# Reshaping a nanobody against a DUF503 domain-containing protein

The starting design was a 126-residue nanobody (VHH), modelled with all three of its binding loops against a largely helical face of the target, a DUF503 domain-containing protein. Every structure and every effect on binding described here came from computer prediction, not from measurement.

Target sequence: MTLATLRLELRVGNCESLREKRRRMQAIMSKLRQHFNVSITEDGRIDDPAHALLIVAVVGRTRRDTRETLDRVADAVAAYPRAELLSQVITEV

Starting design: QVQLVESGGGLVQAGGSLRLSCAVSGRTSSVKAVGWFRQAPGKEREFVAGIGWIIDVTYVADSAKGRFTISRDNAKNSVYLQMDSLKPEDTALYYCAAAVRRPSGGYRRESDYGYWGQGTQVTVSS

Backbone model:
């Protein structure tokens, strides 16, 4: 049994306001929760209209399973056309 | 190891519609996105539209925005390009392609696509 986390740093481009950025981030997180069996939250930069930090957590049977899930989450986020993935860090607990 | 087969091309009058299909087979678990590209005679191949394979977030080039819609049928491993309000300048050989590497910037770059179909011809007459 393995617990792993993914920390994602994003540039959120072309937002006219902090409200628009927050709405876009909520939409992304909602889609991720629907598609993956993970826990997800923002971890800072809530008041930054151009950047976001996401934390994603998953429990699995093996380190391979948890890494595969988190890699797929990162792939999904990278596909969003108005979000640029700046960094990703996987930590196994 | 991914194969893509396009269908649905043909001849249509300006203002008309066509729906292109792309059947994806082989090692589909490695696919991260599917894109449609087109190449008119004497021109460079250009991006038209793309869709994520994991989450179906869509992405349409400015030249096709509002006229073309990309969608996906997960059960059939198929991707569709609905083309409405067609113009003679849309005449081209249309390719579907699969990306198996993580891109930056939303799968618009041709270099992110490692597997390609043979193409289907779309001809729009005036």
């Amino acid at each position: 049994m393995t617990l792993a986390t993914l920390r994602l740093e994003l540039r959120v481009g072309n937002c006219e306001s902090l409200r628009e950025k927050r709405r876009r981030m909520q939409a992304i997180m909602s889609k991720l929760r629907q598609h993956f069996n993970v826990s997800i939250t923002e971890d800072g930069r809530i008041d930054d209209p151009a950047h976001a930090l996401l934390i994603v957590a998953v429990v699995g049977r093996t380190r391979r399973d948890t890494r595969e899930t988190l890699d797929r989450v990162a792939d999904a986020v990278a596909a969003y056309p108005r979000a640029e993935l700046l960094s990703q860090v996987i930590t196994e607990v | 190891q991914v194969q893509l087969v396009e269908s649905g091309g043909g001849l249509v009058q300006a203002g008309g519609s066509l729906r292109l299909s792309c059947a994806v087979s082989g090692r589909t678990s490695s696919v991260k996105a599917v894109g449609w590209f087109r190449q008119a005679p004497g021109k460079e191949r250009e991006f038209v539209a793309g869709i994520g394979w994991i989450i179906d977030v869509t992405y349409v080039a400015d030249s096709a925005k509002g006229r073309f819609t990309i969608s996906r049928d997960n059960a059939k491993n198929s991707v569709y390009l609905q083309m409405d309000s067609l113009k003679p300048e849309d005449t081209a050989l249309y390719y579907c392609a699969a990306a198996v590497r993580r891109p930056s910037g939303g799968y618009r770059r041709e270099s992110d696509y490692g597997y390609w179909g043979q193409g289907t011809q779309v001809t729009v007459s005036s």

Residues are numbered sequentially along each chain, without an antibody numbering scheme. The binder's Lys32 (CDR1) and Arg102 (CDR3) both formed salt bridges with target Asp75. In CDR2, Ile54 and Ile55 lay against a patch including target His35, Phe36 and Ala76, while Val57 and Tyr59 met the target loop around Pro81. Binder Tyr107 (CDR3) rested on target Ala79. Each step made one substitution in the working design, the best one so far.

Step 1. In the model, p.Tyr59Leu made the binder stickier toward the target. This CDR2 position touched target Pro81 before and after, while binder Arg102 lost its packing against target Asp75. A compact hydrophobic side chain may suit the proline ring, though the contacts alone did not explain the gain. Leu59 entered the working design.

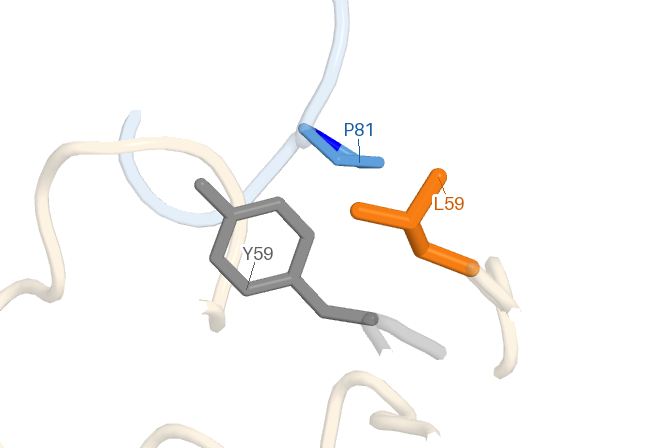
Close-up of p.Tyr59Leu beside target Pro81, with the old side chain in gray, the new one in orange and the target in blue. These views use one predicted model apiece and draw its polar contacts as dashes; the text goes by what most predictions agree on, which may be fewer bonds.

Step 2. The next change was p.Val57Ala, and the predicted outcome for binding was about the same. Alanine still reached target Tyr80 and Pro81; binder Ile55 picked up Tyr80, and binder Leu59 slipped off Pro81. Valine's extra methyl groups apparently added little at this CDR2 site. The working design kept Val57.

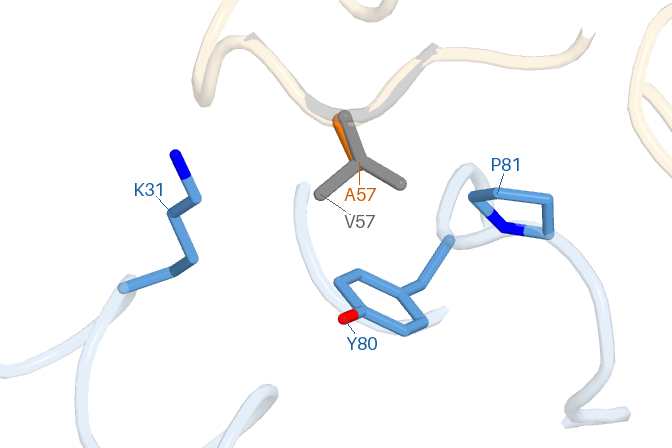
Close-up of p.Val57Ala with target Lys31, Tyr80 and Pro81.

Step 3. Bearing p.Lys32Phe, the binder was predicted to bind far less strongly. Lysine had packed against target Asp75 and paired with its charge, whereas the variant could not be placed reliably. A rigid, neutral ring is probably a poor stand-in for a slender chain with a charged tip. Lys32 stayed.

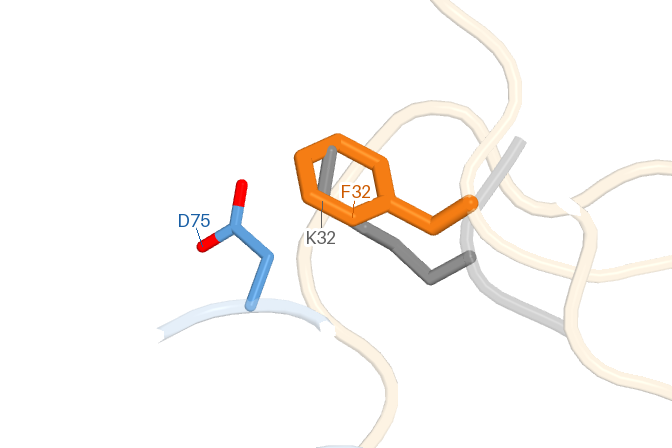
Close-up of p.Lys32Phe with target Asp75.

Step 4. Carrying p.Gly106Ala, the binder formed a much weaker modelled interaction than the working design did. This CDR3 glycine had only grazed target Pro81, yet no dependable binding arrangement emerged with alanine. The contacts did not explain so large a loss; perhaps the loop needs glycine's backbone freedom. Gly106 was retained.

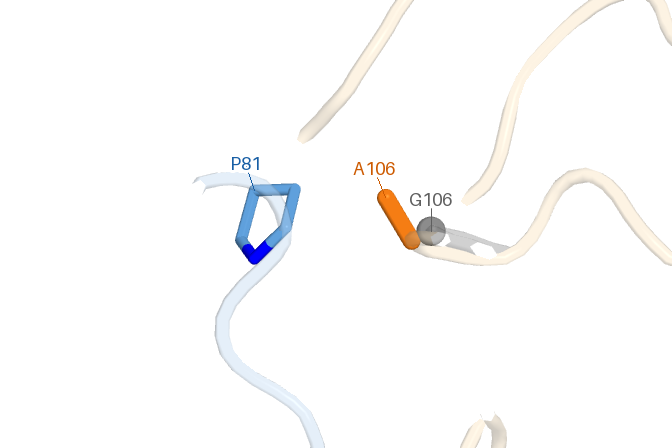
Close-up of p.Gly106Ala with target Pro81.

Step 5. For p.Arg102Gln, the computed verdict on binding was strongly unfavorable. Arginine had lain across target Ala74 and Ala78, formed a salt bridge with Asp75 and hydrogen-bonded to Gln88. Glutamine can also hydrogen-bond, but it is shorter and uncharged, which may be why the complex became uncertain. The substitution was dropped.

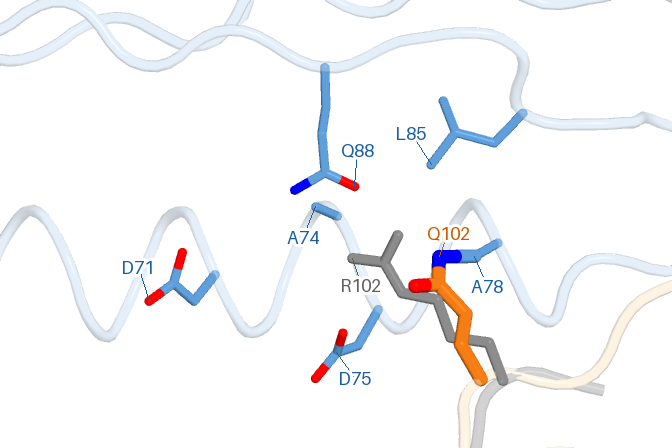
Close-up of p.Arg102Gln with target residues including Ala74, Asp75, Ala78 and Gln88.

Step 6. The substitution p.Ile54Asn seemed to diminish predicted affinity sharply. Isoleucine had nestled against target Phe36, Asp75 and Ala76, and the variant found no convincing fit. A polar amide would plausibly gain little from the phenyl ring and methyl group in that patch. Ile54 remained.

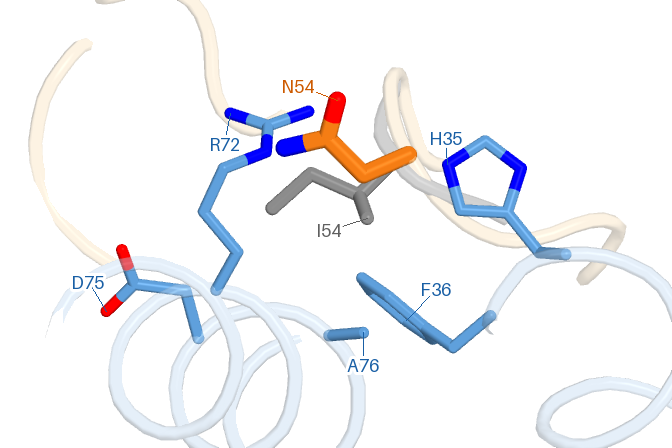
Close-up of p.Ile54Asn, laid onto the earlier design's pose, with target residues including Phe36, Asp75 and Ala76.

Step 7. With p.Arg102Gly, the modelled binder became far less sticky. Glycine has no side chain to take over arginine's contacts with target Ala74, Asp75, Ala78 and Gln88, and the binder's placement was left in doubt. Added flexibility in CDR3 may also have hurt. Arg102 was kept.

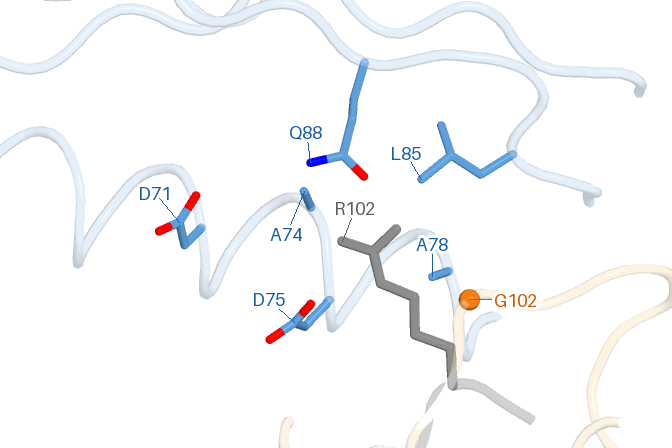
Close-up of p.Arg102Gly with target residues including Ala74, Asp75, Ala78 and Gln88.

Step 8. Another change at that position, p.Arg102Tyr, brought a steep decline in predicted binding. Tyrosine offers bulk and a hydroxyl group but no positive charge for target Asp75, and again no trustworthy complex resulted. Together, the three replacements suggested that arginine's combination of reach and charge mattered. The working design was unchanged.

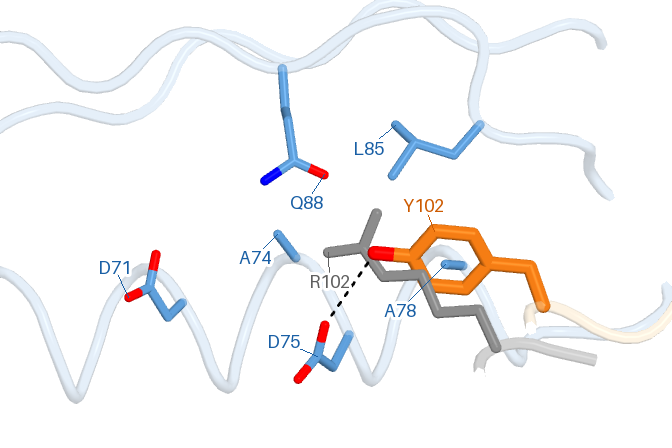
Close-up of p.Arg102Tyr with target residues including Ala74, Asp75, Ala78 and Gln88.

Step 9. With p.Ile54Phe in place, the binder was expected to bind much more weakly. Isoleucine's fit against target Phe36, Asp75 and Ala76 gave way to an unresolved arrangement. Since phenylalanine is also hydrophobic, the site appeared to care about size and shape as well. Isoleucine stayed.

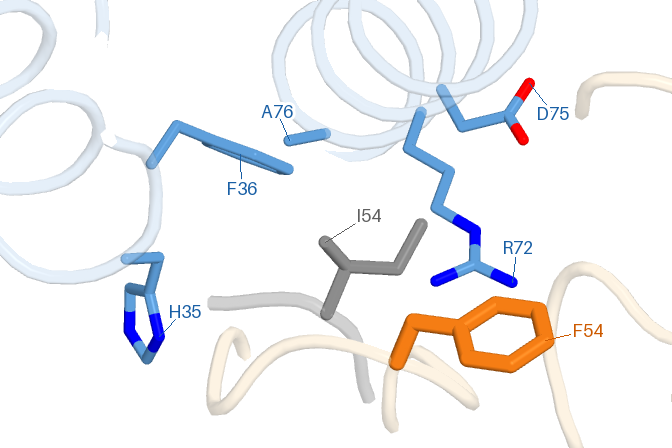
Close-up of p.Ile54Phe with target residues including Phe36, Asp75 and Ala76.

Step 10. The variant carrying p.Lys32Arg had a predicted interaction far weaker than the working design's. Arginine preserved the charge that lysine had offered target Asp75, yet the model could not settle on a complex. Charge alone was apparently insufficient, and the broader guanidinium group may have fitted poorly. Lys32 was retained.

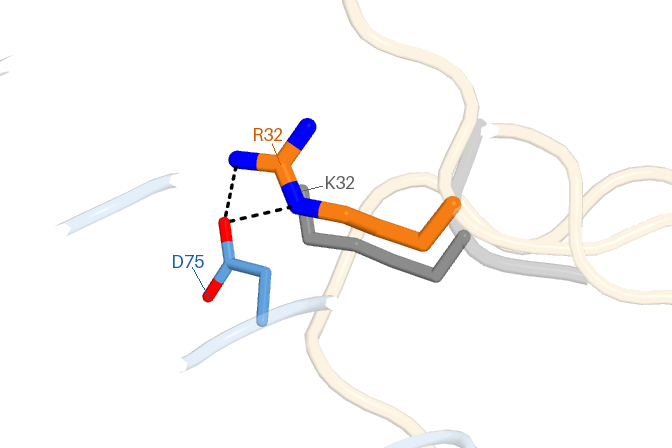
Close-up of p.Lys32Arg with target Asp75.

Step 11. The prediction for p.Ile55Trp was highly unfavorable to binding. Isoleucine had sat against target His35 and Ala76, and the tryptophan variant had no credible docked position. The large indole was probably too much for a spot between helical surfaces. Ile55 stayed.

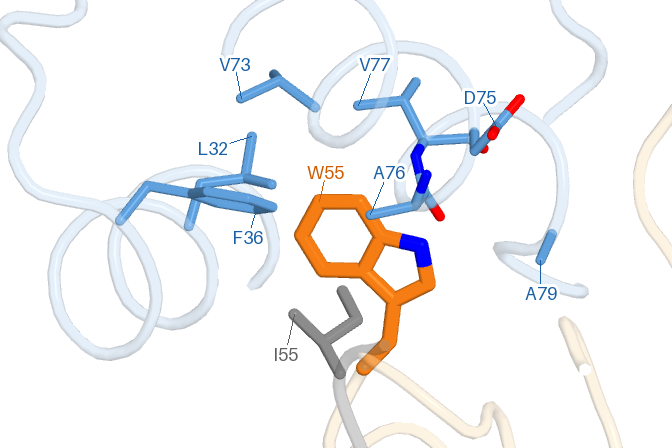
Close-up of p.Ile55Trp, laid onto the earlier design's pose, with target residues including Leu32, Phe36, Ala76 and Ala79.

Step 12. The substitution p.Thr58Pro appeared to enhance computed affinity. Threonine had only brushed target Pro81, and proline made no lasting contact of its own, but binder Ile55 gained packing against target Ile28 and Lys31. Proline restricts the backbone, so it may have helped indirectly by shaping CDR2. Pro58 joined Leu59 in the working design.

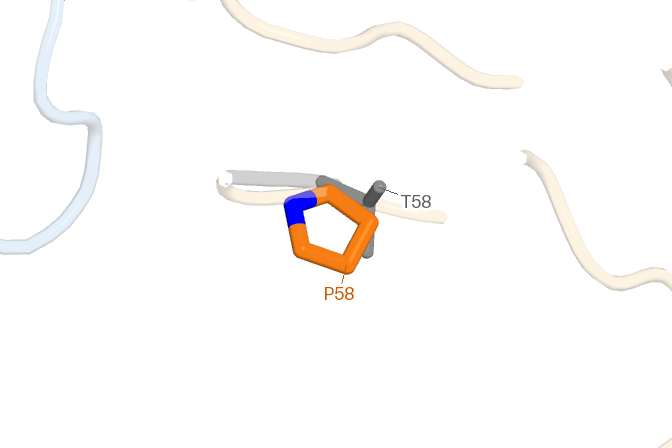
Close-up of p.Thr58Pro, with no target residue near enough to be drawn.

Step 13. In the model, p.Ile54Tyr left the binder far less sticky. Isoleucine was by now touching target Phe36, Arg72, Asp75 and Ala76, and tyrosine yielded no reliable complex. As with phenylalanine, an aromatic ring seemed the wrong shape for this space. The substitution was set aside.

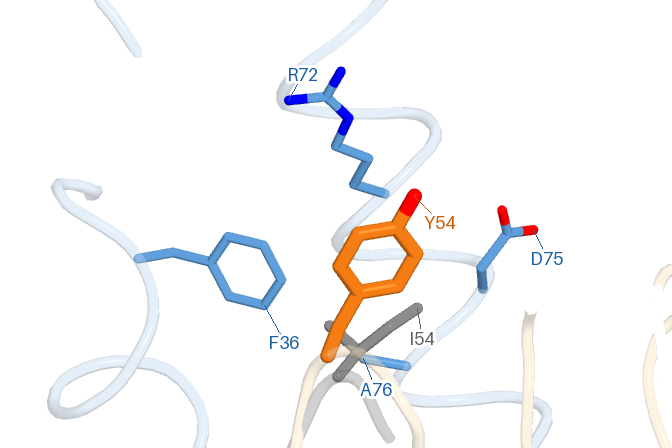
Close-up of p.Ile54Tyr with target Phe36, Arg72, Asp75 and Ala76.

Step 14. The change p.Leu59Asp produced a large decline in predicted binding. Aspartate packed against target Pro81, which leucine had by then only skimmed, and CDR3 gained contacts with target Asp75, Ala78 and Ala79. CDR2, however, gave up ground: Ile54 left target Phe36, Ile55 left target Ile28, and Asp56 lost a salt bridge with target Lys31. A negative charge beside the nonpolar proline may have been costly and shifted the loop. Leu59 was kept.

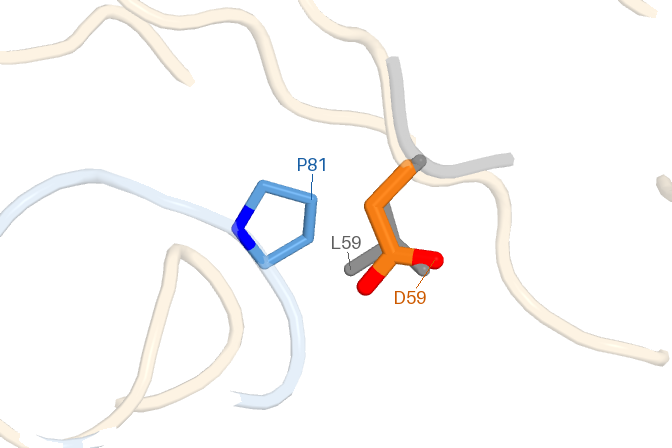
Close-up of p.Leu59Asp with target Pro81.

Step 15. Bearing p.Ile54Phe, this time alongside Pro58, the binder was predicted to bind far less strongly. Isoleucine's contacts with target Phe36, Arg72, Asp75 and Ala76 were replaced by no dependable arrangement. The nearby proline had apparently not made the site any more welcoming to a ring. Ile54 remained.

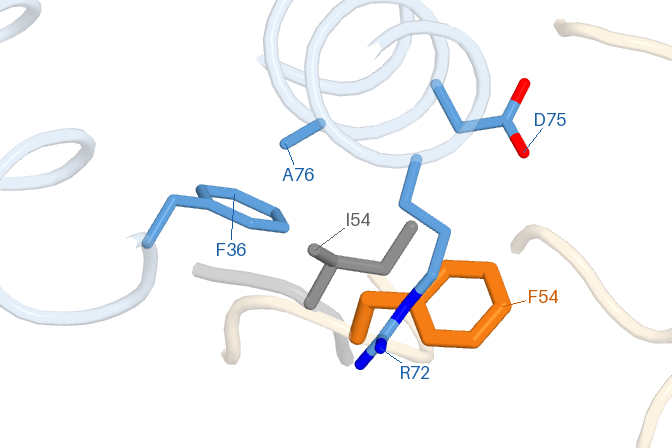
Close-up of p.Ile54Phe in the Pro58 design, with target Phe36, Arg72, Asp75 and Ala76.

Step 16. Carrying p.Val57Trp, the binder formed a stronger modelled interaction than the working design did. Valine had reached only target Tyr80 and Pro81. Tryptophan kept both, extended to Ile28, Lys31 and Ala79, and hydrogen-bonded to the backbone of Ala76. Binder Tyr107 gained packing and a backbone hydrogen bond at target Ala79, although the Ile55 contact with target Ile28 and the Asp56 salt bridge with target Lys31 were lost. The indole probably filled space that valine and alanine had both left empty. Trp57 was carried forward.

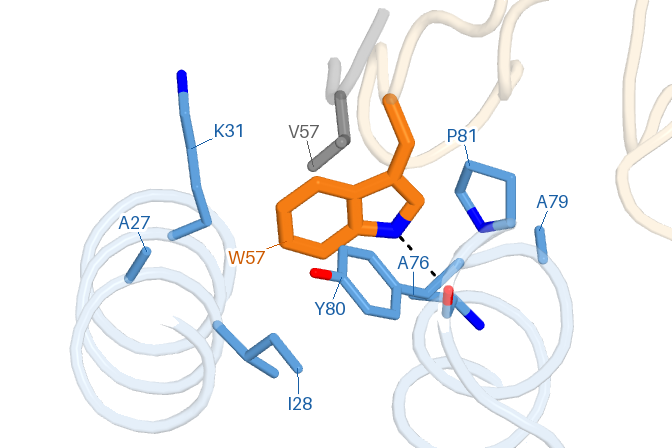
Close-up of p.Val57Trp with target residues including Ile28, Lys31, Ala76, Ala79, Tyr80 and Pro81.

Step 17. For p.Ser104Gly, the computed effect on binding was roughly neutral. Neither residue made a persistent target contact from this CDR3 position, though binder Trp57 lost its packing against target Ala79. The serine side chain seemed to matter little, and the working design kept it.

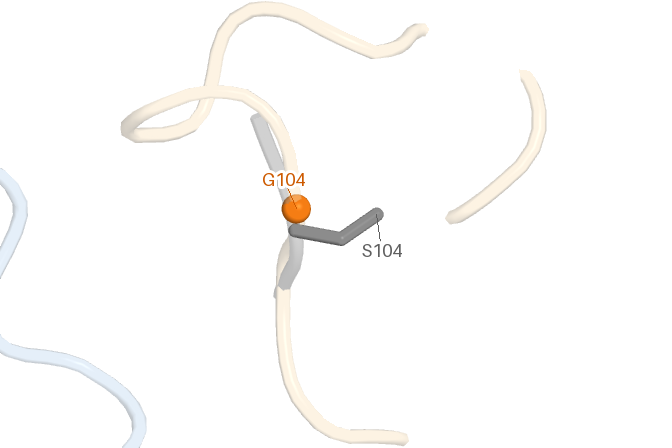
Close-up of p.Ser104Gly, with no target residue near enough to be drawn.

The best design overall came from step 16 and combined p.Val57Trp, p.Thr58Pro and p.Tyr59Leu, three neighbors in CDR2. It was predicted to bind far better than the starting design, with a confidently modelled interface.

Final design: QVQLVESGGGLVQAGGSLRLSCAVSGRTSSVKAVGWFRQAPGKEREFVAGIGWIIDWPLVADSAKGRFTISRDNAKNSVYLQMDSLKPEDTALYYCAAAVRRPSGGYRRESDYGYWGQGTQVTVSS

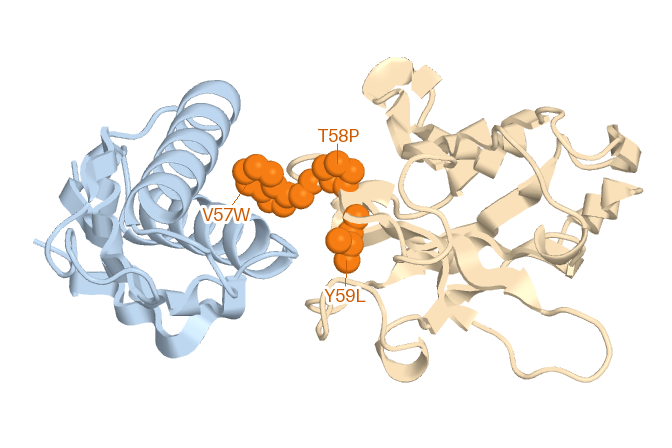
The whole final complex, with the target in pale blue, the binder in pale orange and the side chains that differ from the start as orange spheres.

Against this target, the predictions favor two positive charges at its Asp75: lysine at binder position 32, and arginine at 102, which also spans target Ala74 and Ala78 and reaches Gln88. They favor branched aliphatic side chains at binder positions 54 and 55, where isoleucines cover the patch around target His35, Phe36 and Ala76. Bulk is welcome at binder position 57, where tryptophan links target Ile28 and Lys31 to the Tyr80 and Pro81 loop. Proline at 58 and leucine at 59 complete the preferred CDR2, while in CDR3, Pro103 and Tyr107 rest on target Ala79.

The predictions argue against aromatic rings at binder positions 32, 54, 55 and 102, asparagine at 54, aspartate at 59 and a short, neutral residue at 102. Even modest-looking swaps, lysine to arginine at 32 and glycine to alanine at 106, are strongly disfavored.